Student: The target is an Hpt domain-containing protein from Halorhodospira, possibly just one domain of it: MSDHPVIDLEELLDNLGRDEQLADMLLERMQEDLPSRLAALREALEQGDPQAVHAISHPVKGALASVRAVEARECARRLDDAARTGDLQTAWGCLPELERAAERLEAAIDARRARTS

The starting design is an 81-residue minibinder: EEEEEEEEEVEEELTEEERKALEREKEAILKRARAVYEEASKVGNWSDAQDLAIFLVRAGFRRLYRFFRERVRRRREEEEE

Modelled complex:
Amino acid sequence: MSDHPVIDLEELLDNLGRDEQLADMLLERMQEDLPSRLAALREALEQGDPQAVHAISHPVKGALASVRAVEARECARRLDDAARTGDLQTAWGCLPELERAAERLEAAIDARRARTS
Amino acid sequence: EEEEEEEEEVEEELTEEERKALEREKEAILKRARAVYEEASKVGNWSDAQDLAIFLVRAGFRRLYRFFRERVRRRREEEEE
């Protein structure tokens, strides 16, 4: 129950015709790619370039929405909105929250794999 | 939700042969979606590949159930005539 808001797995499965293989393909790709995207996001913030931050945060927000990673998506949305308006102070504040949400997302994906292996 | 409810209504009125055909076509749609996702994720933005896969499944199922719904409707109309 504590992991419920991390991923809305039932909605993800419903959107994919209840095909667990396709859902796992999407989740595995997210696990593989998200860490490098967050690292790039931090580098863009260090450079102080709002457009570079938005160019990374916007696709990350979309990908998190598509896999129904509700918690992380909300964090990414706030960061993306701040970047879009040039508010890098707020964007910097959102980054640790997104990083923690991403860690919980990874744990939730790992737990699912353990249950289905 | 409304799509799941409509799909259940269609399935209840299908013959056994139609149910088997429906399941075969659903699996074909899912197989295509998996293949398309795999290829799209290599070429494009990874979030776009995810959205495409979701779209293919939902649009494919919607068209498939529309087809069988019309067969049920025609069968009912023929029985009434």
């Amino acid at each position: 129950m504590s992991d419920h808001p991390v991923i809305d797995l039932e909605e993800l499965l419903d959107n994919l015709g209840r095909d667990e293989q396709l859902a796992d393909m999407l989740l595995e790709r997210m696990q593989e790619d998200l860490p490098s995207r967050l690292a790039a996001l931090r580098e863009a913030l260090e450079q102080g370039d709002p457009q570079a931050v938005h160019a990374i945060s916007h696709p990350v927000k979309g990908a998190l929405a598509s896999v129904r990673a509700v918690e992380a998506r909300e964090c990414a949305r706030r960061l993306d909105d701040a970047a879009r308006t040039g508010d890098l102070q707020t964007a910097w504040g959102c980054l640790p929250e997104l990083e923690r949400a991403a860690e919980r997302l990874e744990a939730a994906i790992d737990a699912r794999r353990a249950r289905t292996s | 939700e409304e799509e799941e409810e409509e799909e259940e209504e269609v399935e209840e009125e299908l013959t056994e042969e139609e149910r088997k055909a429906l399941e075969r076509e659903k699996e074909a749609i899912l197989k295509r979606a998996r293949a398309v996702y795999e290829e799209a994720s290599k070429v494009g933005n990874w979030s776009d590949a995810q959205d495409l896969a979701i779209f293919l499944v939902r649009a494919g199922f919607r068209r498939l159930y529309r087809f069988f719904r019309e067969r049920v409707r025609r069968r009912r109309e023929e029985e009434e005539e």

How does it sit on the target?

Tutor: Every structure and binding outcome here is a computational prediction, not a measurement. The binder mainly uses its second and third helices. Helix 2 lies along the target's Asp19, Leu22, Met25 and Arg29, while helix 3 stretches from the target's Leu16 and Gly17 across to Met30, Ala63 and Ser66.

Student: The first step combines p.Leu30Glu and p.Gln50Pro. Binder Leu30, in helix 2, rests against target Asp19, and binder Gln50, in helix 3, against target Leu26 and Ser66. Is this a predicted improvement over the start, our initial reference?

Tutor: No, it is predicted to be a large setback, with no reliable bound arrangement. Proline may disrupt helix 3 and glutamate may repel Asp19, but their effects cannot be separated.

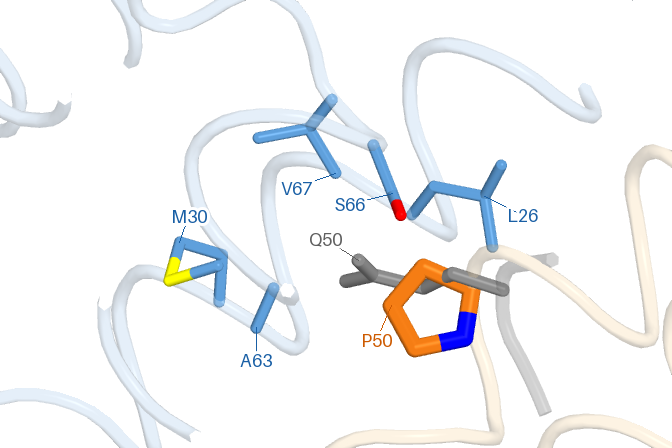
The p.Gln50Pro site, with the old side chain gray, the new one orange, and target residues including Leu26 and Ser66 blue. Throughout, dashed lines are the polar contacts of just the one model drawn; the text follows the consensus of the predictions, so the two can differ.

Student: Binder Arg58, in helix 3, hydrogen-bonds to target Asn15. With p.Arg58His, would predicted binding suffer?

Tutor: Yes, severely. The binder can no longer be placed with confidence. Histidine probably lacks the reach for arginine's polar contact.

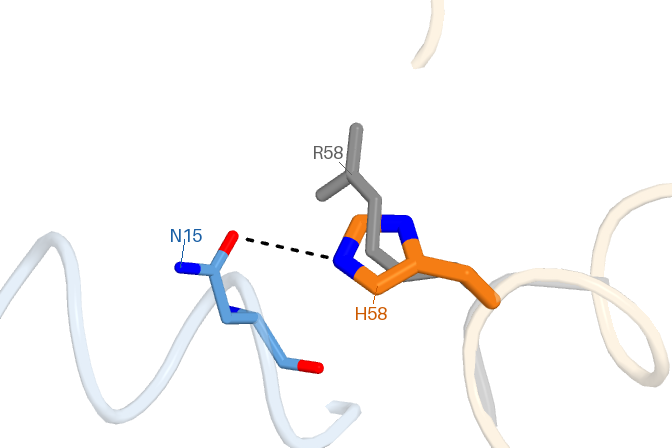
The p.Arg58His site beside target Asn15.

Student: Binder Arg34, in helix 2, forms a salt bridge with target Asp19 and touches Gln21, Leu22 and Met25. Does p.Arg34Trp tend to improve or spoil modelled binding?

Tutor: It spoils it badly, leaving the docking uncertain. Tryptophan cannot supply the salt bridge, and its rigid ring may fit poorly.

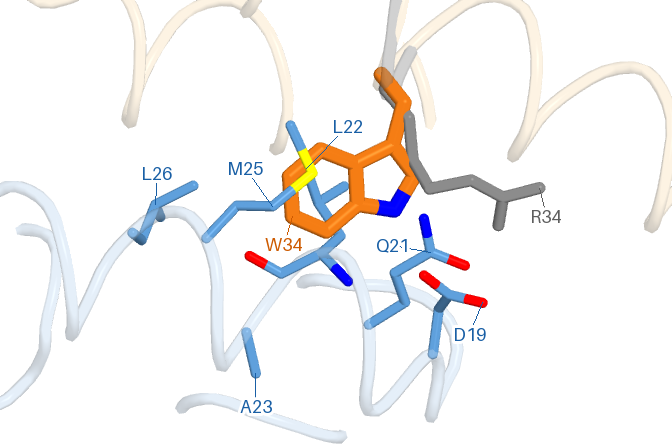
The p.Arg34Trp variant laid onto the earlier pose, near target Asp19, Leu22 and Met25.

Student: Is binding predicted to be tighter or looser after p.Arg58Leu, which replaces the hydrogen-bond partner of target Asn15?

Tutor: Much looser, and no dependable complex emerges. Leucine's side chain cannot hydrogen-bond. Together with histidine, it suggests that this site needs length and polarity, perhaps also charge.

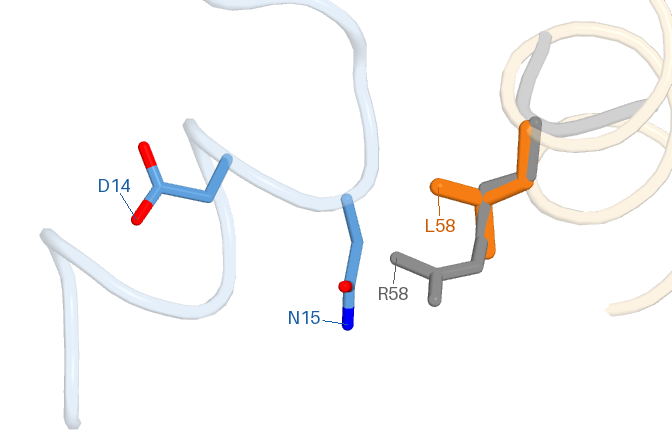
The p.Arg58Leu site with target Asp14 and Asn15.

Student: Binder Leu30 touches target Asp19, and binder Tyr37, also in helix 2, covers target Leu22, Met25 and Leu26. Is p.Leu30Phe with p.Tyr37Asn expected to enhance or reduce affinity?

Tutor: It is expected to reduce it greatly, with no convincing placement. Small, polar asparagine plausibly leaves that hydrophobic patch uncovered, though phenylalanine could also be responsible.

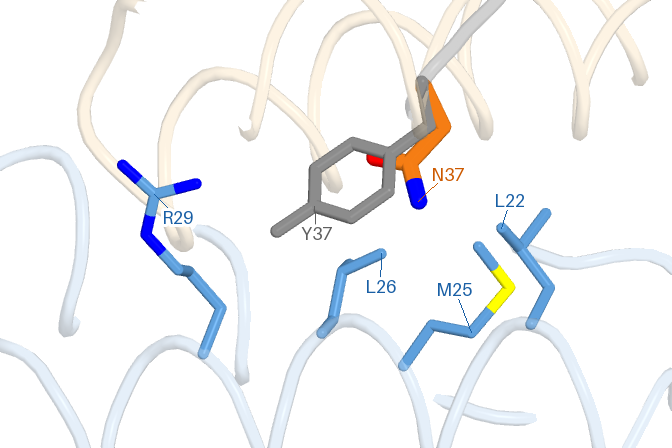
The variant carrying p.Tyr37Asn laid onto the earlier pose, by target Leu22, Met25 and Leu26.

Student: Binder Phe61, in helix 3, lies against Gly17 in a target loop. Does p.Phe61Thr improve on the reference?

Tutor: No, predicted binding is far worse, and the binder's position is unresolved. Glycine leaves backbone exposed, which a broad ring probably covers better than short threonine.

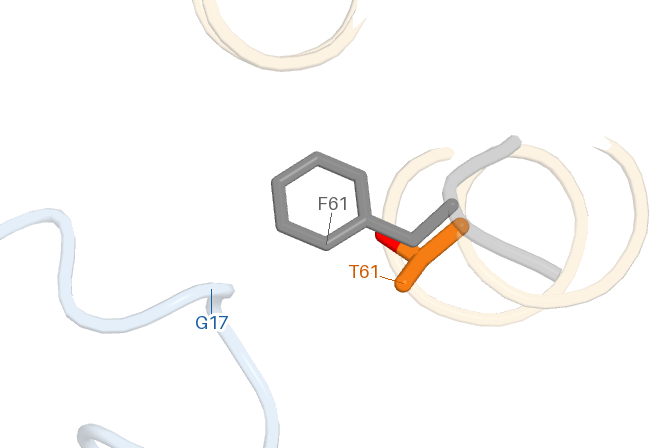
The p.Phe61Thr site opposite target Gly17.

Student: Binder Ile54, in helix 3, contacts target Leu16 and Ser66. Would binding suffer with p.Ile54Met?

Tutor: Yes, it is predicted to weaken. Methionine touches the same two residues, so the contacts don't explain the loss. Its greater flexibility may be a cost.

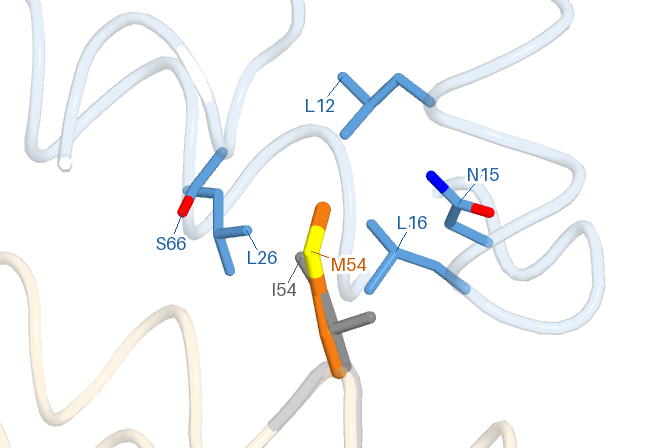
The p.Ile54Met site near target Leu16 and Ser66.

Student: Does p.Leu30Met alone, changing the leucine against target Asp19, tend to help or harm binding?

Tutor: It harms predicted binding greatly, and no trustworthy arrangement remains. Since methionine is also hydrophobic, leucine's branched shape may be what matters. The starting design is still the reference.

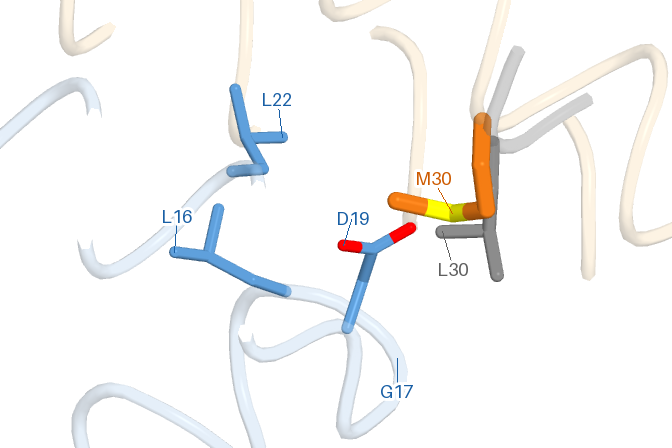
The p.Leu30Met site near target Asp19 and Leu22.

Student: Binder Glu1 sits in a loop, without lasting target contact. Tighter or looser after p.Glu1Ser?

Tutor: Tighter in the prediction, so this becomes the reference. Ser1 makes no lasting contact either, although binder Glu4 now touches target Asp14. The contacts offer no clear explanation, but less negative charge near that aspartate might help.

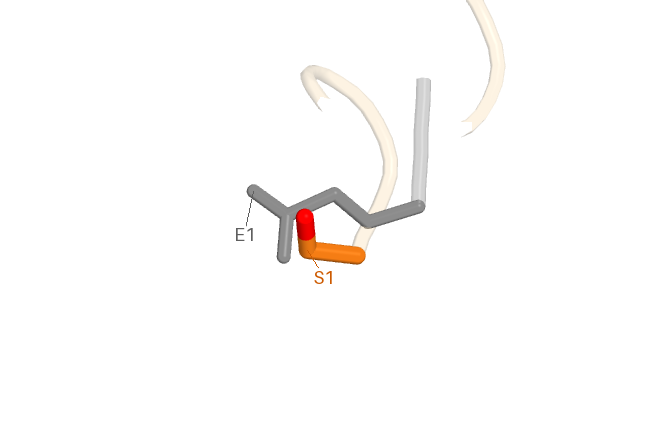
The p.Glu1Ser site, with no target residue close enough to draw.

Student: That Glu4, in binder helix 1, puts its negative charge beside target Asp14. Should we expect p.Glu4Val to raise or lower affinity?

Tutor: It is expected to raise it, and Val4 joins Ser1 in the reference. Valine still touches Asp14, presumably without the repulsion.

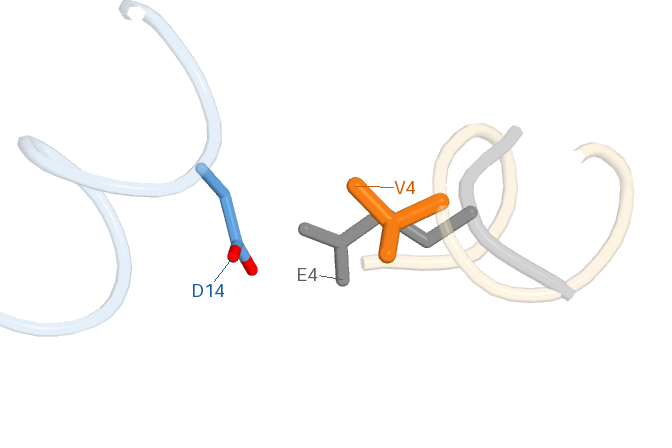
The p.Glu4Val site beside target Asp14.

Student: Binder Ala33, in helix 2, only grazes target Leu22. Is p.Ala33Gly an improvement?

Tutor: No, modelled binding is far worse. Glycine still grazes Leu22. Binder Glu38 gains contact with target Met25, and binder Trp46 a hydrogen bond to target Asp33, but binder Ser41 loses its hydrogen bonding to target Arg29. Glycine may loosen the helix that positions Ser41.

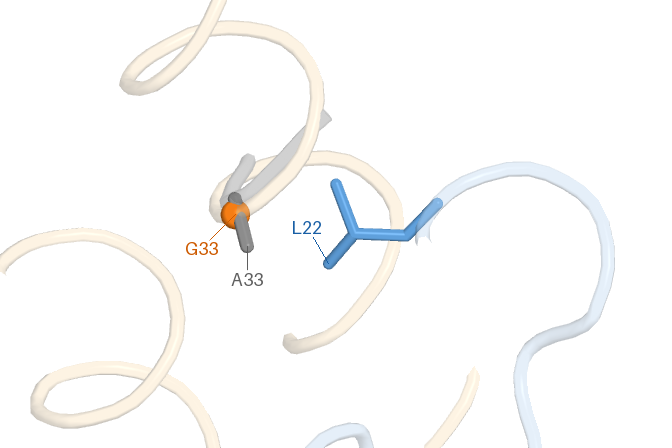
The p.Ala33Gly site next to target Leu22.

Student: Binder Ala53, in helix 3, has no persistent target contact. Would p.Ala53Pro hurt binding?

Tutor: Yes, predicted binding suffers. Proline reaches target Leu22, but binder Tyr37 loses that contact. Target Ala63 also loses its packing with binder Ser47 and its backbone hydrogen bond with binder Gln50. Proline probably distorts the helix.

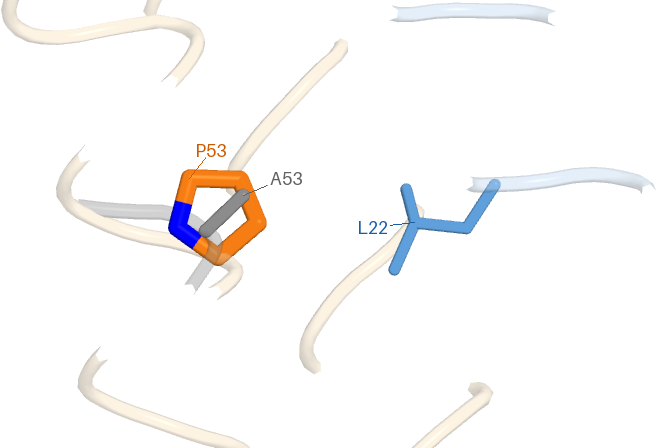
The p.Ala53Pro site with target Leu22.

Student: Binder Tyr37 covers target Leu22, Met25 and Leu26, while binder Ser47, in helix 3, touches target Ala63. Do p.Tyr37Phe and p.Ser47Glu together improve or spoil binding?

Tutor: They improve predicted binding, and both enter the reference. Phe37 contacts target Met25, Leu26 and Arg29. Glu47 keeps the Ala63 contact and adds a salt bridge to target Arg37. Binder Trp46 leaves that arginine and hydrogen-bonds to target Asp33, and binder Ile54 reaches target Leu26. The charge pair and the less polar ring are both plausible contributors, but neither mutation is tested alone.

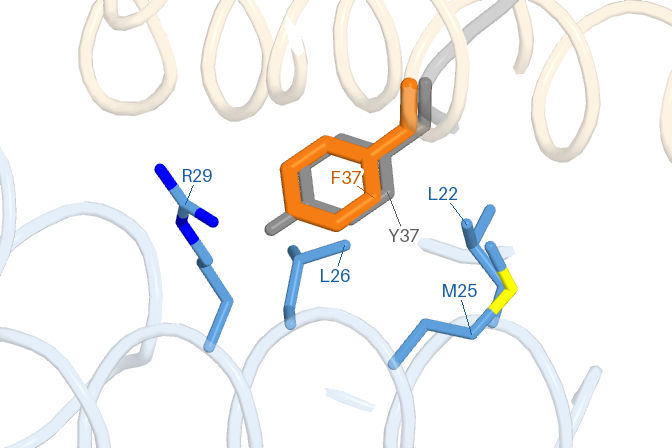
The p.Tyr37Phe site among target Leu22, Met25, Leu26 and Arg29.

Student: Binder Arg34 still pairs with target Asp19 and lies along Gln21, Leu22 and Met25. Tighter or looser after p.Arg34Met?

Tutor: Far looser, as modelled. The binder shifts, with Met34 against target Leu22, Met25 and Leu26. Binder Leu30 moves from target Asp19 to Gln21 and Leu22, while binder Val4 and Phe37 lose target Asp14 and Met25, respectively. Like tryptophan, methionine removes the salt bridge, which likely holds the binder in register.

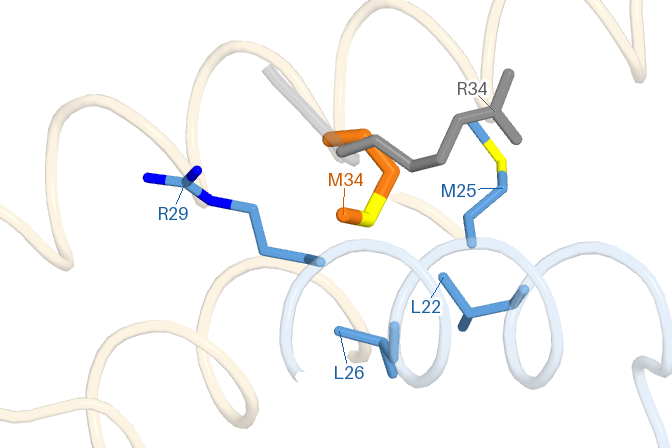
The p.Arg34Met site, with the old binder laid onto the new pose, near target Leu22, Met25 and Leu26.

Student: Binder Trp46, in helix 3, nestles among target Arg29, Met30, Asp33 and Ala63, hydrogen-bonding to Asp33. Is p.Trp46Phe expected to enhance or reduce affinity?

Tutor: Neither, so the reference keeps tryptophan. Phenylalanine retains those neighbours without the hydrogen bond. Binder Glu47 gains target Pro59, and binder Ile54 loses target Leu26. Aromatic packing seems to matter more here than the bond.

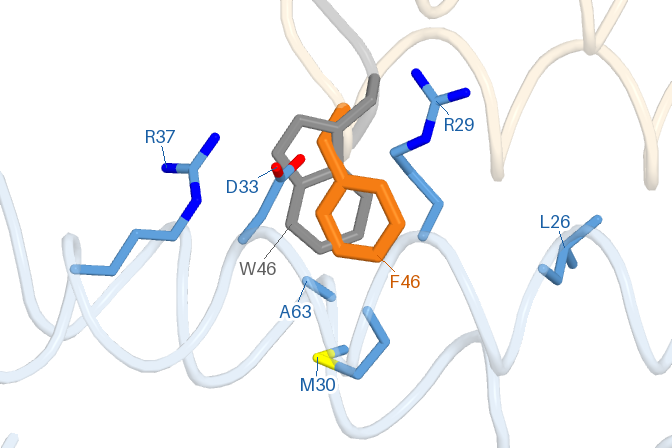
The p.Trp46Phe site among target Arg29, Met30, Asp33 and Ala63.

Student: Binder Glu38, in helix 2, just brushes target Met25. Binder Arg58 now hydrogen-bonds to the backbone of target Asp14 and touches Asn15. Is p.Glu38Pro with p.Arg58Tyr better than the reference?

Tutor: No, it is predicted to be far worse, with no credible docking. Proline may bend helix 2, and tyrosine may fail to replace arginine's hydrogen bond. Either could account for it.

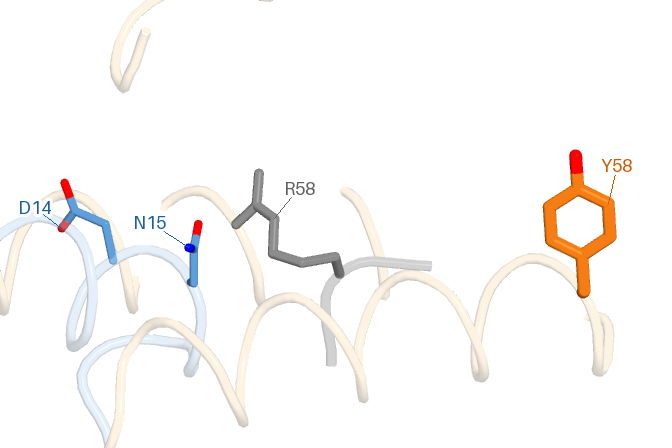
The variant carrying p.Arg58Tyr laid onto the earlier pose, beside target Asp14 and Asn15.

Student: Which design is best overall?

Tutor: The one carrying p.Glu1Ser, p.Glu4Val, p.Tyr37Phe and p.Ser47Glu. It has a confidently modelled interface and far better predicted binding than the start: SEEVEEEEEVEEELTEEERKALEREKEAILKRARAVFEEASKVGNWEDAQDLAIFLVRAGFRRLYRFFRERVRRRREEEEE

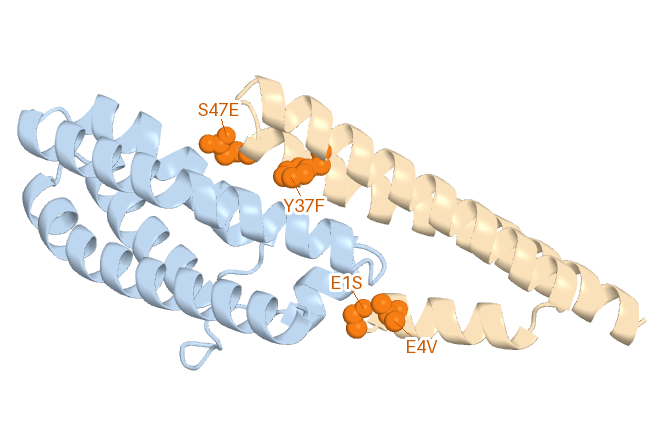
The final complex, with the target pale blue, the binder pale orange and the side chains changed from the start as orange spheres.

Student: What does this target want from a binder?

Tutor: The predictions favor a hydrophobic centre with compatible charges around it. In the centre, binder Phe37 covers target Met25 and Leu26, branched Ile54 meets target Leu16, and either tryptophan or phenylalanine at binder position 46 sits against target Met30. By the target's loop, they favor keeping binder Leu30 and Phe61.

For polar contacts, they favor binder Arg34 opposite target Asp19 and binder Arg58 by target Asp14 and Asn15. Binder Glu47 opposite target Arg37 looks useful too, though it is supported only together with Phe37. Binder positions 1 and 4 do better uncharged.

They argue against putting an acid beside target Asp14, replacing either of those arginines, swapping the binder's branched Leu30 or Ile54 for methionine, and introducing glycine or proline into the contacting helices, even at positions that hardly meet the target.